Q: What is the target?

A: Glutaredoxin-C13 from Arabidopsis thaliana, a member of a family of small redox proteins. The site in question spans several helices, the neighboring strands and their loops, and the binder is an antibody Fv.

Q: Here are the starting sequences, with each chain numbered sequentially.

Target: MDKVMRMSSEKGVVIFTKSSCCLCYAVQILFRDLRVQPTIHEIDNDPDCREIEKALLRLGCSTAVPAVFVGGKLVGSTNEVMSLHLSGSLVPLIKPYQSILY

Antibody: VH: EVQLVESGGGLVKPGGSLKLSCAASGFTFSDYWMSWVRQTPEKRLELVAHIEFDDSNKYYPDTVKGRFTISRDNAKNTLYLQMSSLKSEDTAMYYCTRTQGYLNAMSYWGQGTTLTVSS VL: DIVMTQSHKFMSTSVGDRVSITCKASQDIHIWVAWYQQRPGQSPKLLIYSLIIRHTGVPDRFTGSGSGTDFTFTISSVQAEDLAVYYCQQAGSSLLTFGGGTKLEIK

Predicted complex (target, then binder):
Amino acid sequence: MDKVMRMSSEKGVVIFTKSSCCLCYAVQILFRDLRVQPTIHEIDNDPDCREIEKALLRLGCSTAVPAVFVGGKLVGSTNEVMSLHLSGSLVPLIKPYQSILY
Amino acid sequence: EVQLVESGGGLVKPGGSLKLSCAASGFTFSDYWMSWVRQTPEKRLELVAHIEFDDSNKYYPDTVKGRFTISRDNAKNTLYLQMSSLKSEDTAMYYCTRTQGYLNAMSYWGQGTTLTVSS
Amino acid sequence: DIVMTQSHKFMSTSVGDRVSITCKASQDIHIWVAWYQQRPGQSPKLLIYSLIIRHTGVPDRFTGSGSGTDFTFTISSVQAEDLAVYYCQQAGSSLLTFGGGTKLEIK
Repeated sequence: MDKVMRMSSEKGVVIFTKSSCCLCYAVQILFRDLRVQPTIHEIDNDPDCREIEKALLRLGCSTAVPAVFVGGKLVGSTNEVMSLHLSGSLVPLIKPYQSILY
Repeated sequence: EVQLVESGGGLVKPGGSLKLSCAASGFTFSDYWMSWVRQTPEKRLELVAHIEFDDSNKYYPDTVKGRFTISRDNAKNTLYLQMSSLKSEDTAMYYCTRTQGYLNAMSYWGQGTTLTVSS
Repeated sequence: DIVMTQSHKFMSTSVGDRVSITCKASQDIHIWVAWYQQRPGQSPKLLIYSLIIRHTGVPDRFTGSGSGTDFTFTISSVQAEDLAVYYCQQAGSSLLTFGGGTKLEIK
């Protein structure tokens, strides 16, 4: 639990992923298209993978991955992130962390 | 079925003490953050205490800090609120609530127990 | 502390109408707002959290919107059972605070 809290409290957008997860890839592409470089924690290589998954579910994720945190607060998994994006609410949330690129 | 049942409310004189209990059932108690929220006679809702998965991390507003102590016994599926130095402003219905992790929203509420602080 | 203000204490509506309840935060809380319903004689019930996300079992007619400091809770087609007080709550800081409530009356 403490490990997940430290990992999720990093600045900006933090995404917990697994390499075999198609929805994790889709969420990563979304943030990169929105000009954010998320911190990716790919948990399948972590010796604590199972405990990280349990912690993410206890924190309120609907699935253990993808789990998306913005500014240290849990946003949710794929469905929650996509719902916020489609409603126009995701961009204002992540704006402080966007790269200024032209 | 998720159930939260508060008990221990009553009439207390100013400066007195009282301990509230909340019995939880229908879910894995240790997997959830818990809070006490009170509703004043004016129907205003106020957080009075918040506790994470165990007794390590507790949070209080300034209005009750130093007077109220939240605790939990995960083996007994029970949440507690120890109140001391009670004031008339503490008169309210006290709800036990279940919080889902970092979402900081109270997903389930008990039926409440009433505290009256009066001379 | 973040103050949550619901400017209308009372609103009157009819079954089938669309109604919106507003809530203003004293500082930017981004998307971190929740909405609760309290029916007469009952405990509060969570409807919406994280601005737009409906809690399990909450009907589609309940929606949330807004951002920053200005938030709106909407019932798209009011039902008779929607007679209740509605509270907003900020989760932008660790010390959660609630709006004063808006009582919805059904004709």

How do they meet?

A: The heavy chain lies against target M1, M5, R58 to G60, F69 and L74. The light chain covers target K73 to V75 and a helical patch of E80, S83, L84 and L93. All structures and outcomes here are computed, not measured in a lab. Each design is compared with the baseline, the best one so far.

Q: What happens with heavy F53→Y and light I53→N together?

A: Heavy F53, in CDR-H2, rests against target M1, R58 and L59, while light I53, in CDR-L2, touches E80. The pair is predicted to bind worse, with no reliable pose. Both swaps add polarity to a nonpolar side chain, which may be the cost, but their effects cannot be separated.

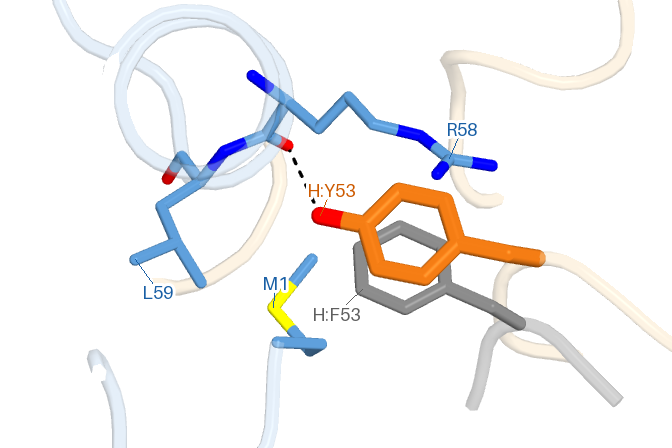
Heavy F53→Y near target M1, R58 and L59, with the old side chain gray, the new one orange and target residues blue. In every panel, a dashed line is a polar contact in that particular model; some don't hold up in repeat predictions, and the text doesn't count them.

Q: How about heavy L103→F with light I52→N?

A: Heavy L103, in CDR-H3, contacts target L74, and light I52, in CDR-L2, sits against S83 and L84. Predicted affinity decreases sharply, and the antibody has no clear placement. The ring may crowd its surroundings, or asparagine may be a poor partner for L84.

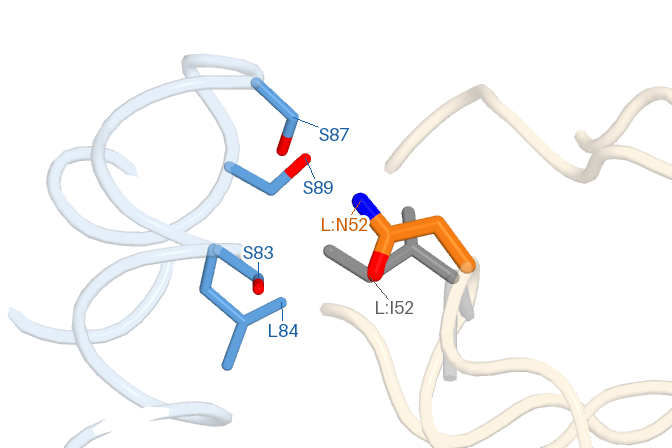
Light I52→N, laid onto the earlier pose, beside target S83, L84, S87 and S89.

Q: And light I52→S alone?

A: This replaces the same isoleucine against target S83 and L84, and it is predicted to weaken binding. No dependable pose emerges. Serine is small and polar, so it probably leaves uncovered the leucine surface that isoleucine shields from water.

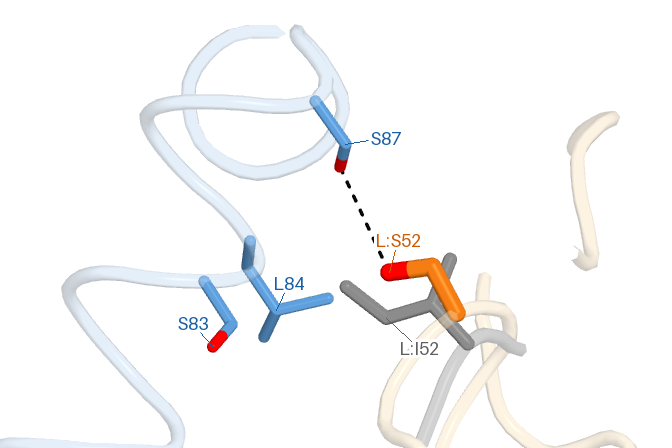
Light I52→S with target S83, L84 and S87.

Q: What do heavy D31→E and heavy G101→E do?

A: D31, in CDR-H1, lies against target R58 and forms a salt bridge with it. G101, in CDR-H3, only grazes R58 and L59. The predicted effect is negative, and the pose is uncertain. Extra negative charge near an arginine sounds attractive, but a longer acid could misalign the bridge, and a glutamate may not fit where glycine sits.

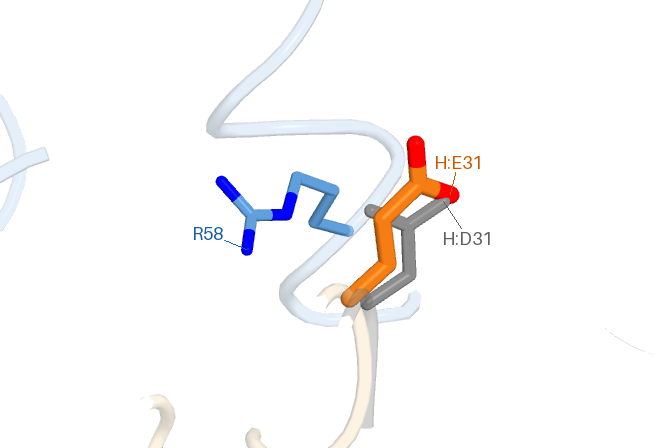
Heavy D31→E, laid onto the earlier pose, near target R58.

Q: Suppose heavy D31→N comes with heavy L103→P.

A: These replace the salt-bridge partner of target R58 and the leucine against L74. Predicted affinity is about unchanged, but the antibody adopts a different pose. N31 only brushes target Q28 and Q37, and P103 has no consistent contact. The tie therefore says little about whether the old contacts are dispensable in the original pose, and the baseline stays.

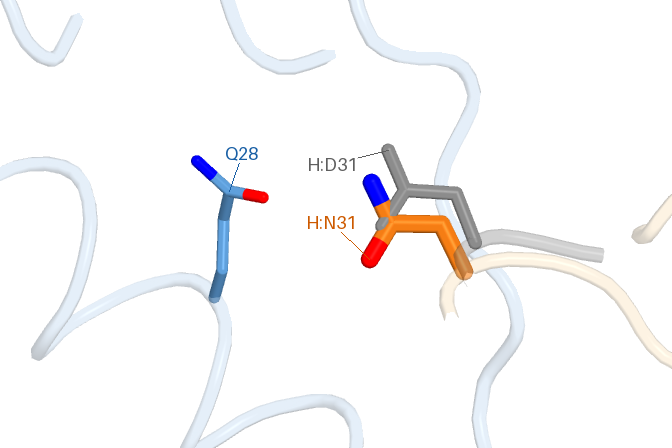
Heavy D31→N near target Q28, with the old binder laid onto the new pose.

Q: What about light H30→F?

A: H30, in CDR-L1, leans on target L93. The design is predicted to bind far worse, and its position on the target is unresolved. Phenylalanine would seem a natural partner for leucine, so the contacts do not explain this. Histidine's smaller size or its polarity may matter.

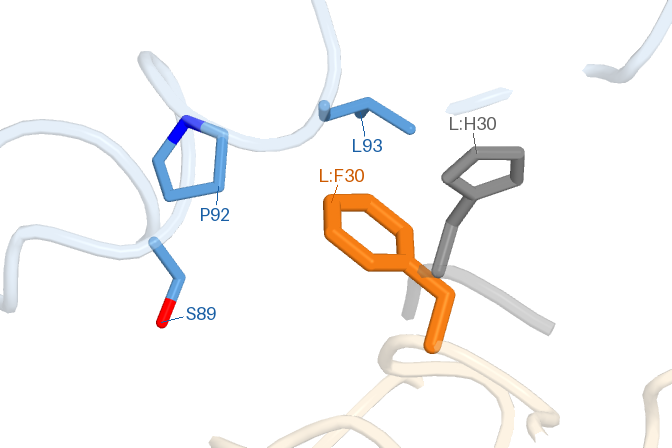
Light H30→F beside target S89, P92 and L93.

Q: Does light L51→I make a difference?

A: L51, in CDR-L2, makes only glancing contact with target S89. Predicted binding stays about level. Isoleucine skims S89 in the same way, and neighboring light I52 picks up a contact with S87. Similar side chains seem interchangeable at this edge, and the swap is not kept.

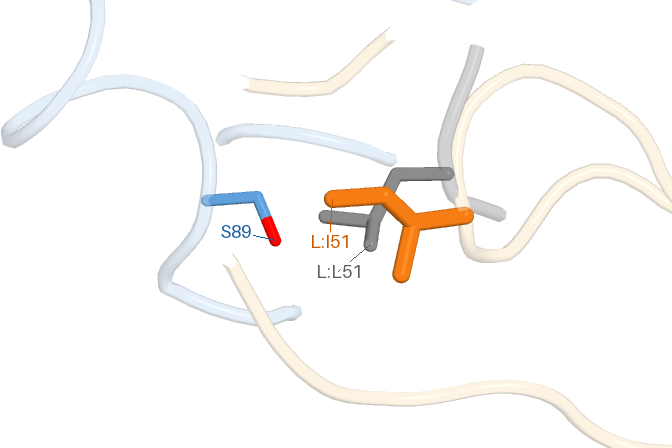
Light L51→I next to target S89.

Q: What does light I53→F do?

A: The isoleucine touches only target E80. This swap is predicted to improve binding. The ring keeps E80 and also reaches S83 and L84, although heavy D31 loses some close contact with R58. A broad nonpolar face likely covers more of the helix, which also fits the poorer prediction for the design with asparagine here. This becomes the baseline.

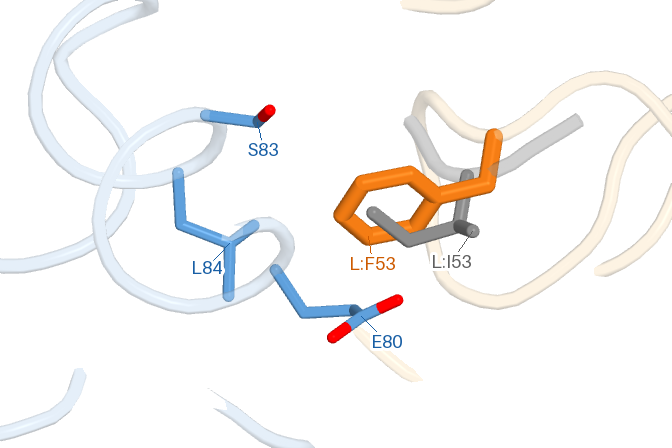
Light I53→F against target E80, S83 and L84.

Q: On that baseline, how does light W32→E fare?

A: W32, in CDR-L1, lies across target K73 and V75. The predicted effect is strongly negative, and no convincing pose is found. Glutamate could in principle pair with the lysine, but it probably cannot replace a large ring covering valine and the hydrocarbon stretch of K73.

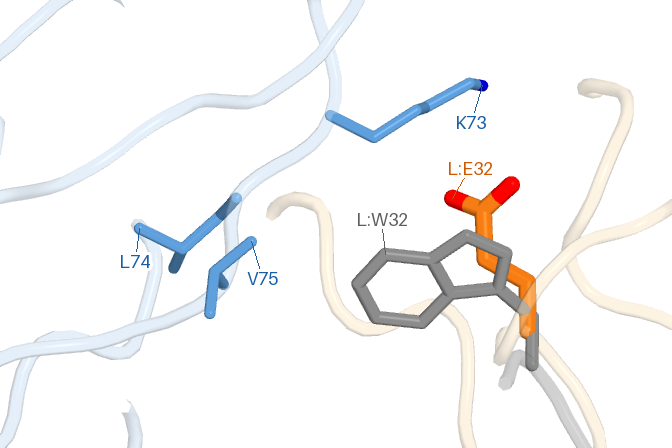
Light W32→E with target K73, L74 and V75.

Q: What does light I52→S do with phenylalanine now next door?

A: I52 still contacts target S83 and L84. The swap is predicted to impair binding severely, again without a settled pose. Although light F53 touches both of those residues, it apparently cannot stand in for the isoleucine.

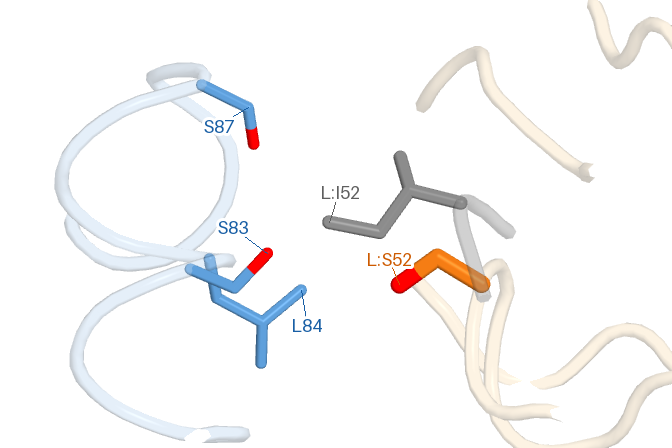
Light I52→S near target S83, L84 and S87.

Q: And heavy F53→L?

A: In this baseline, the ring touches target M1 and R58. Predicted affinity decreases. Leucine keeps only M1. Heavy S30 and Y102 lose their backbone hydrogen bonds to R58 and L59, and light W32 loses V75. Heavy D31 and W33 regain contact with R58 and M5, and Y102 gains a hydrogen bond to S8, but these seem not to compensate. The ring may help seat the heavy chain against R58.

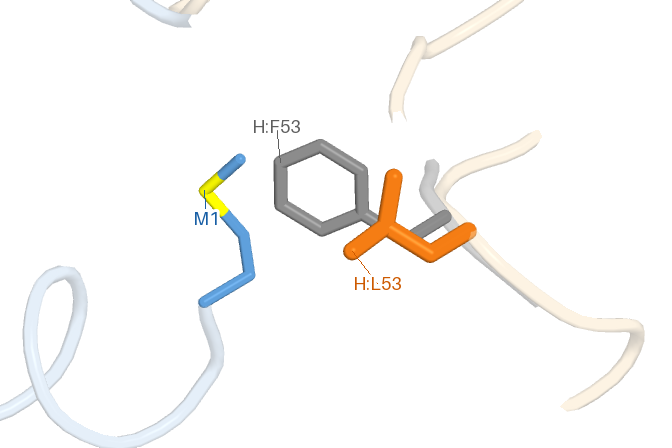
Heavy F53→L near target M1, with the old binder laid onto the new pose.

Q: What comes of light G92→L plus light S94→N?

A: Both positions are in CDR-L3, and neither residue contacts the target consistently. Together the swaps are predicted to strengthen binding. L92 now rests against target K73, while N94 stays out of steady contact. Heavy Y102 gains a backbone hydrogen bond to K73, and heavy D31 and F53 recover contacts with R58 and L59. Leucine covering the lysine's hydrocarbon stretch is a plausible reason, though neither swap appears alone. Both are carried forward.

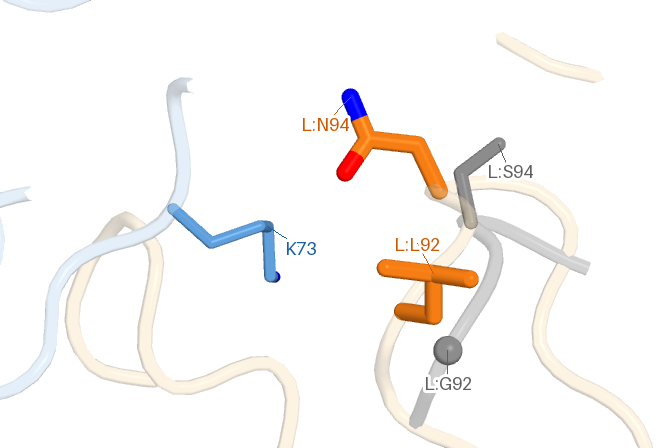
Light G92→L and S94→N, with target K73.

Q: How does heavy Q100→P turn out?

A: Q100, in CDR-H3, hydrogen-bonds to the backbone of target L57 and touches G60. The design is predicted to bind worse. Proline merely grazes L59, and heavy L103 loses its contact with G60. Proline cannot donate a hydrogen bond and restricts the loop's shape, and either could account for the loss.

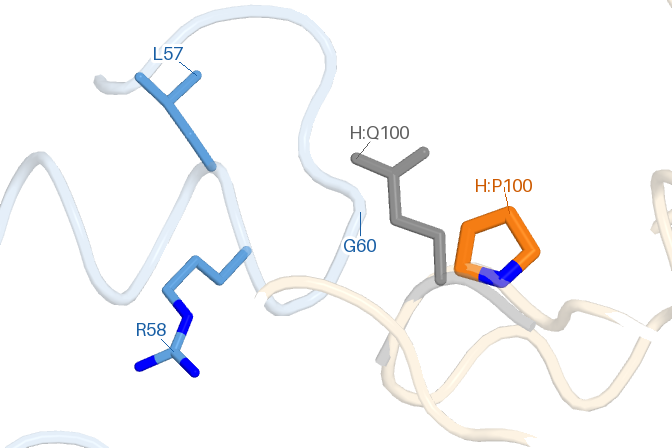
Heavy Q100→P beside target L57, R58 and G60.

Q: What about heavy Y102→Q?

A: This CDR-H3 tyrosine touches target M5, L59, F69 and L74, and makes backbone hydrogen bonds with L59 and K73. Predicted affinity increases. Glutamine gives up M5 and F69 but keeps the other contacts and both bonds, and adds a hydrogen bond to the backbone of L74. Its slim, amide-tipped side chain seems to satisfy a polar group on the strand while still lying against the leucines. This is the new baseline.

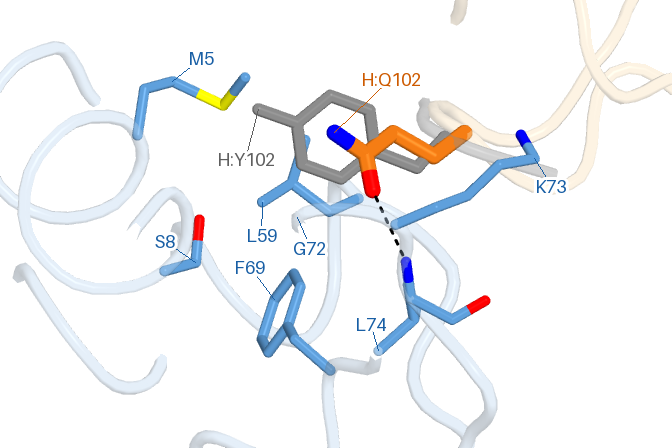
Heavy Y102→Q among target M5, S8, L59, F69, G72, K73 and L74.

Q: What if heavy F53→Y is paired with light I52→K?

A: Heavy F53 contacts target M1 and R58, and light I52 contacts S83 and L84. The pair is predicted to weaken binding greatly. Lysine hydrogen-bonds to S83 and S87 but leaves L84, and tyrosine keeps only M1. Heavy S30 loses its bond to R58, and heavy Q102 its bonds to L59 and L74. Added contacts from Q102 to M5 and from light W32 to L74 and V75 apparently fall short of replacing these. Either swap could be responsible.

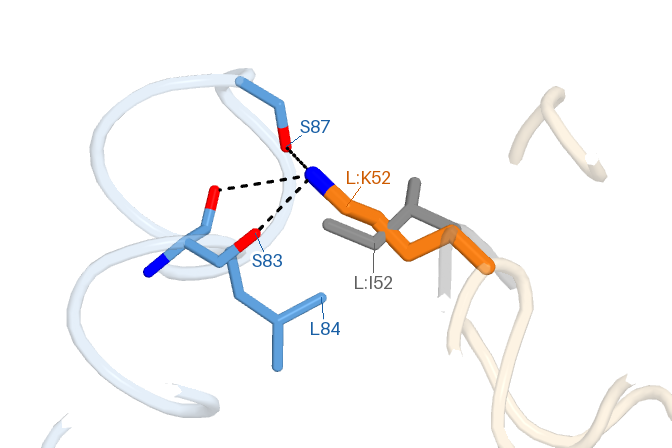
Light I52→K with target S83, L84 and S87.

Q: And heavy F53→M with heavy L103→K?

A: F53 again starts against target M1 and R58, while L103 now touches G60. This design is predicted to bind much worse. Methionine retains only M1, and lysine hydrogen-bonds to the G60 backbone and touches L74. Heavy S30 loses its bond to R58, heavy Q102 loses side-on contact with L74, and light W32 trades L93 for V75. The losses at R58 echo the leucine and tyrosine designs, although a charge beside L74 may also contribute.

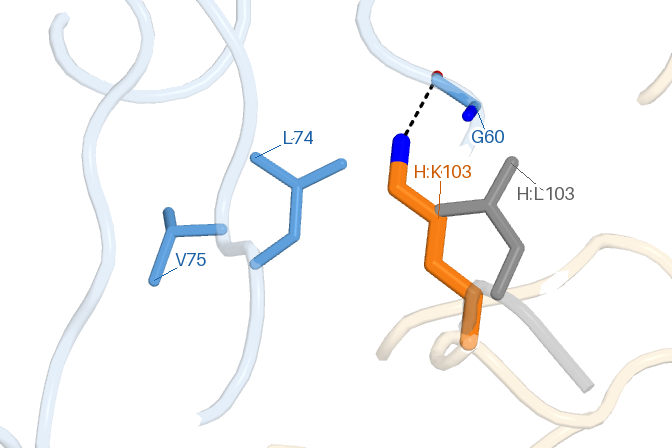
Heavy L103→K near target G60, L74 and V75.

Q: How do heavy S107→D and light I52→L compare with the baseline?

A: S107, in CDR-H3, has no lasting target contact, and I52 sits against target S83 and L84. The predicted effect is roughly neutral. Aspartate stays clear of the target, and leucine keeps L84 while dropping S83. Alongside the polar replacements at light 52, this suggests that nonpolar cover of L84 is what counts. Neither swap is kept.

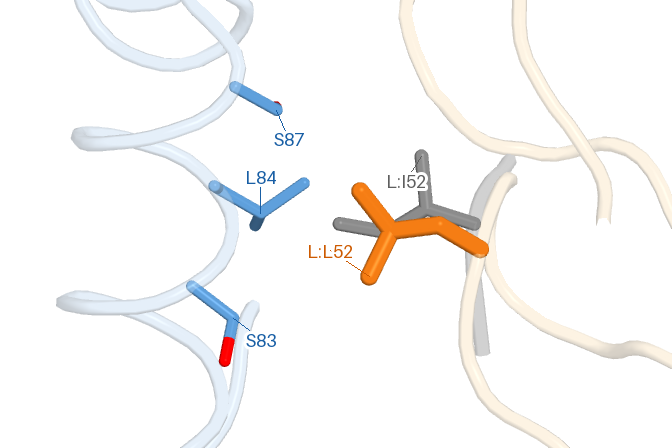
Light I52→L beside target S83, L84 and S87.

Q: Which design is best overall?

A: The one carrying light I53→F, G92→L and S94→N together with heavy Y102→Q. It is predicted to bind far better than the start, and its interface is modelled with confidence.

Its sequence: VH: EVQLVESGGGLVKPGGSLKLSCAASGFTFSDYWMSWVRQTPEKRLELVAHIEFDDSNKYYPDTVKGRFTISRDNAKNTLYLQMSSLKSEDTAMYYCTRTQGQLNAMSYWGQGTTLTVSS VL: DIVMTQSHKFMSTSVGDRVSITCKASQDIHIWVAWYQQRPGQSPKLLIYSLIFRHTGVPDRFTGSGSGTDFTFTISSVQAEDLAVYYCQQALSNLLTFGGGTKLEIK

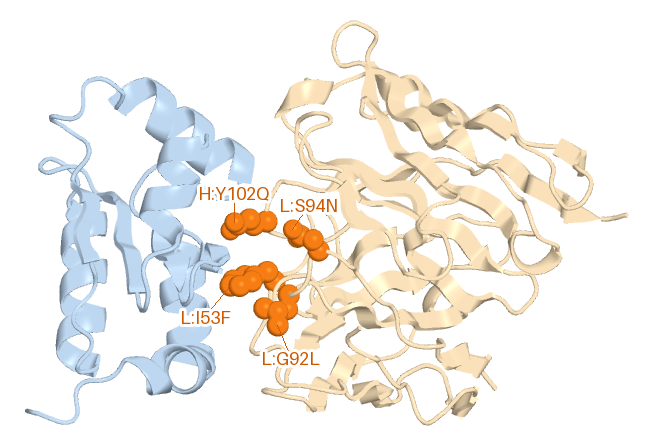
The whole final complex, with the target pale blue, the antibody pale orange and the side chains that differ from the start as orange spheres.

Q: So what does this target want from a binder?

A: The predictions favor nonpolar cover on the helix around target S83 and L84, with isoleucine or perhaps leucine at light 52 and phenylalanine at light 53. Nearby, they favor keeping histidine at light 30 against L93. Around target K73, they favor tryptophan at light 32 and leucine at light 92, the latter seen only alongside N94.

In the heavy chain, they favor glutamines at 100 and 102 that hydrogen-bond to the target backbone at L57 and L74. At target R58, the favored arrangement has heavy F53 alongside it, a salt bridge from D31 and a backbone bond from S30.

The predictions argue against polar or charged residues at light 52, glutamate at light 32, phenylalanine at light 30, proline at heavy 100 and the replacements tried for heavy F53. New hydrogen bonds appear to help when the surrounding contacts largely survive, but not when they come with the loss of key nonpolar contacts and existing backbone bonds.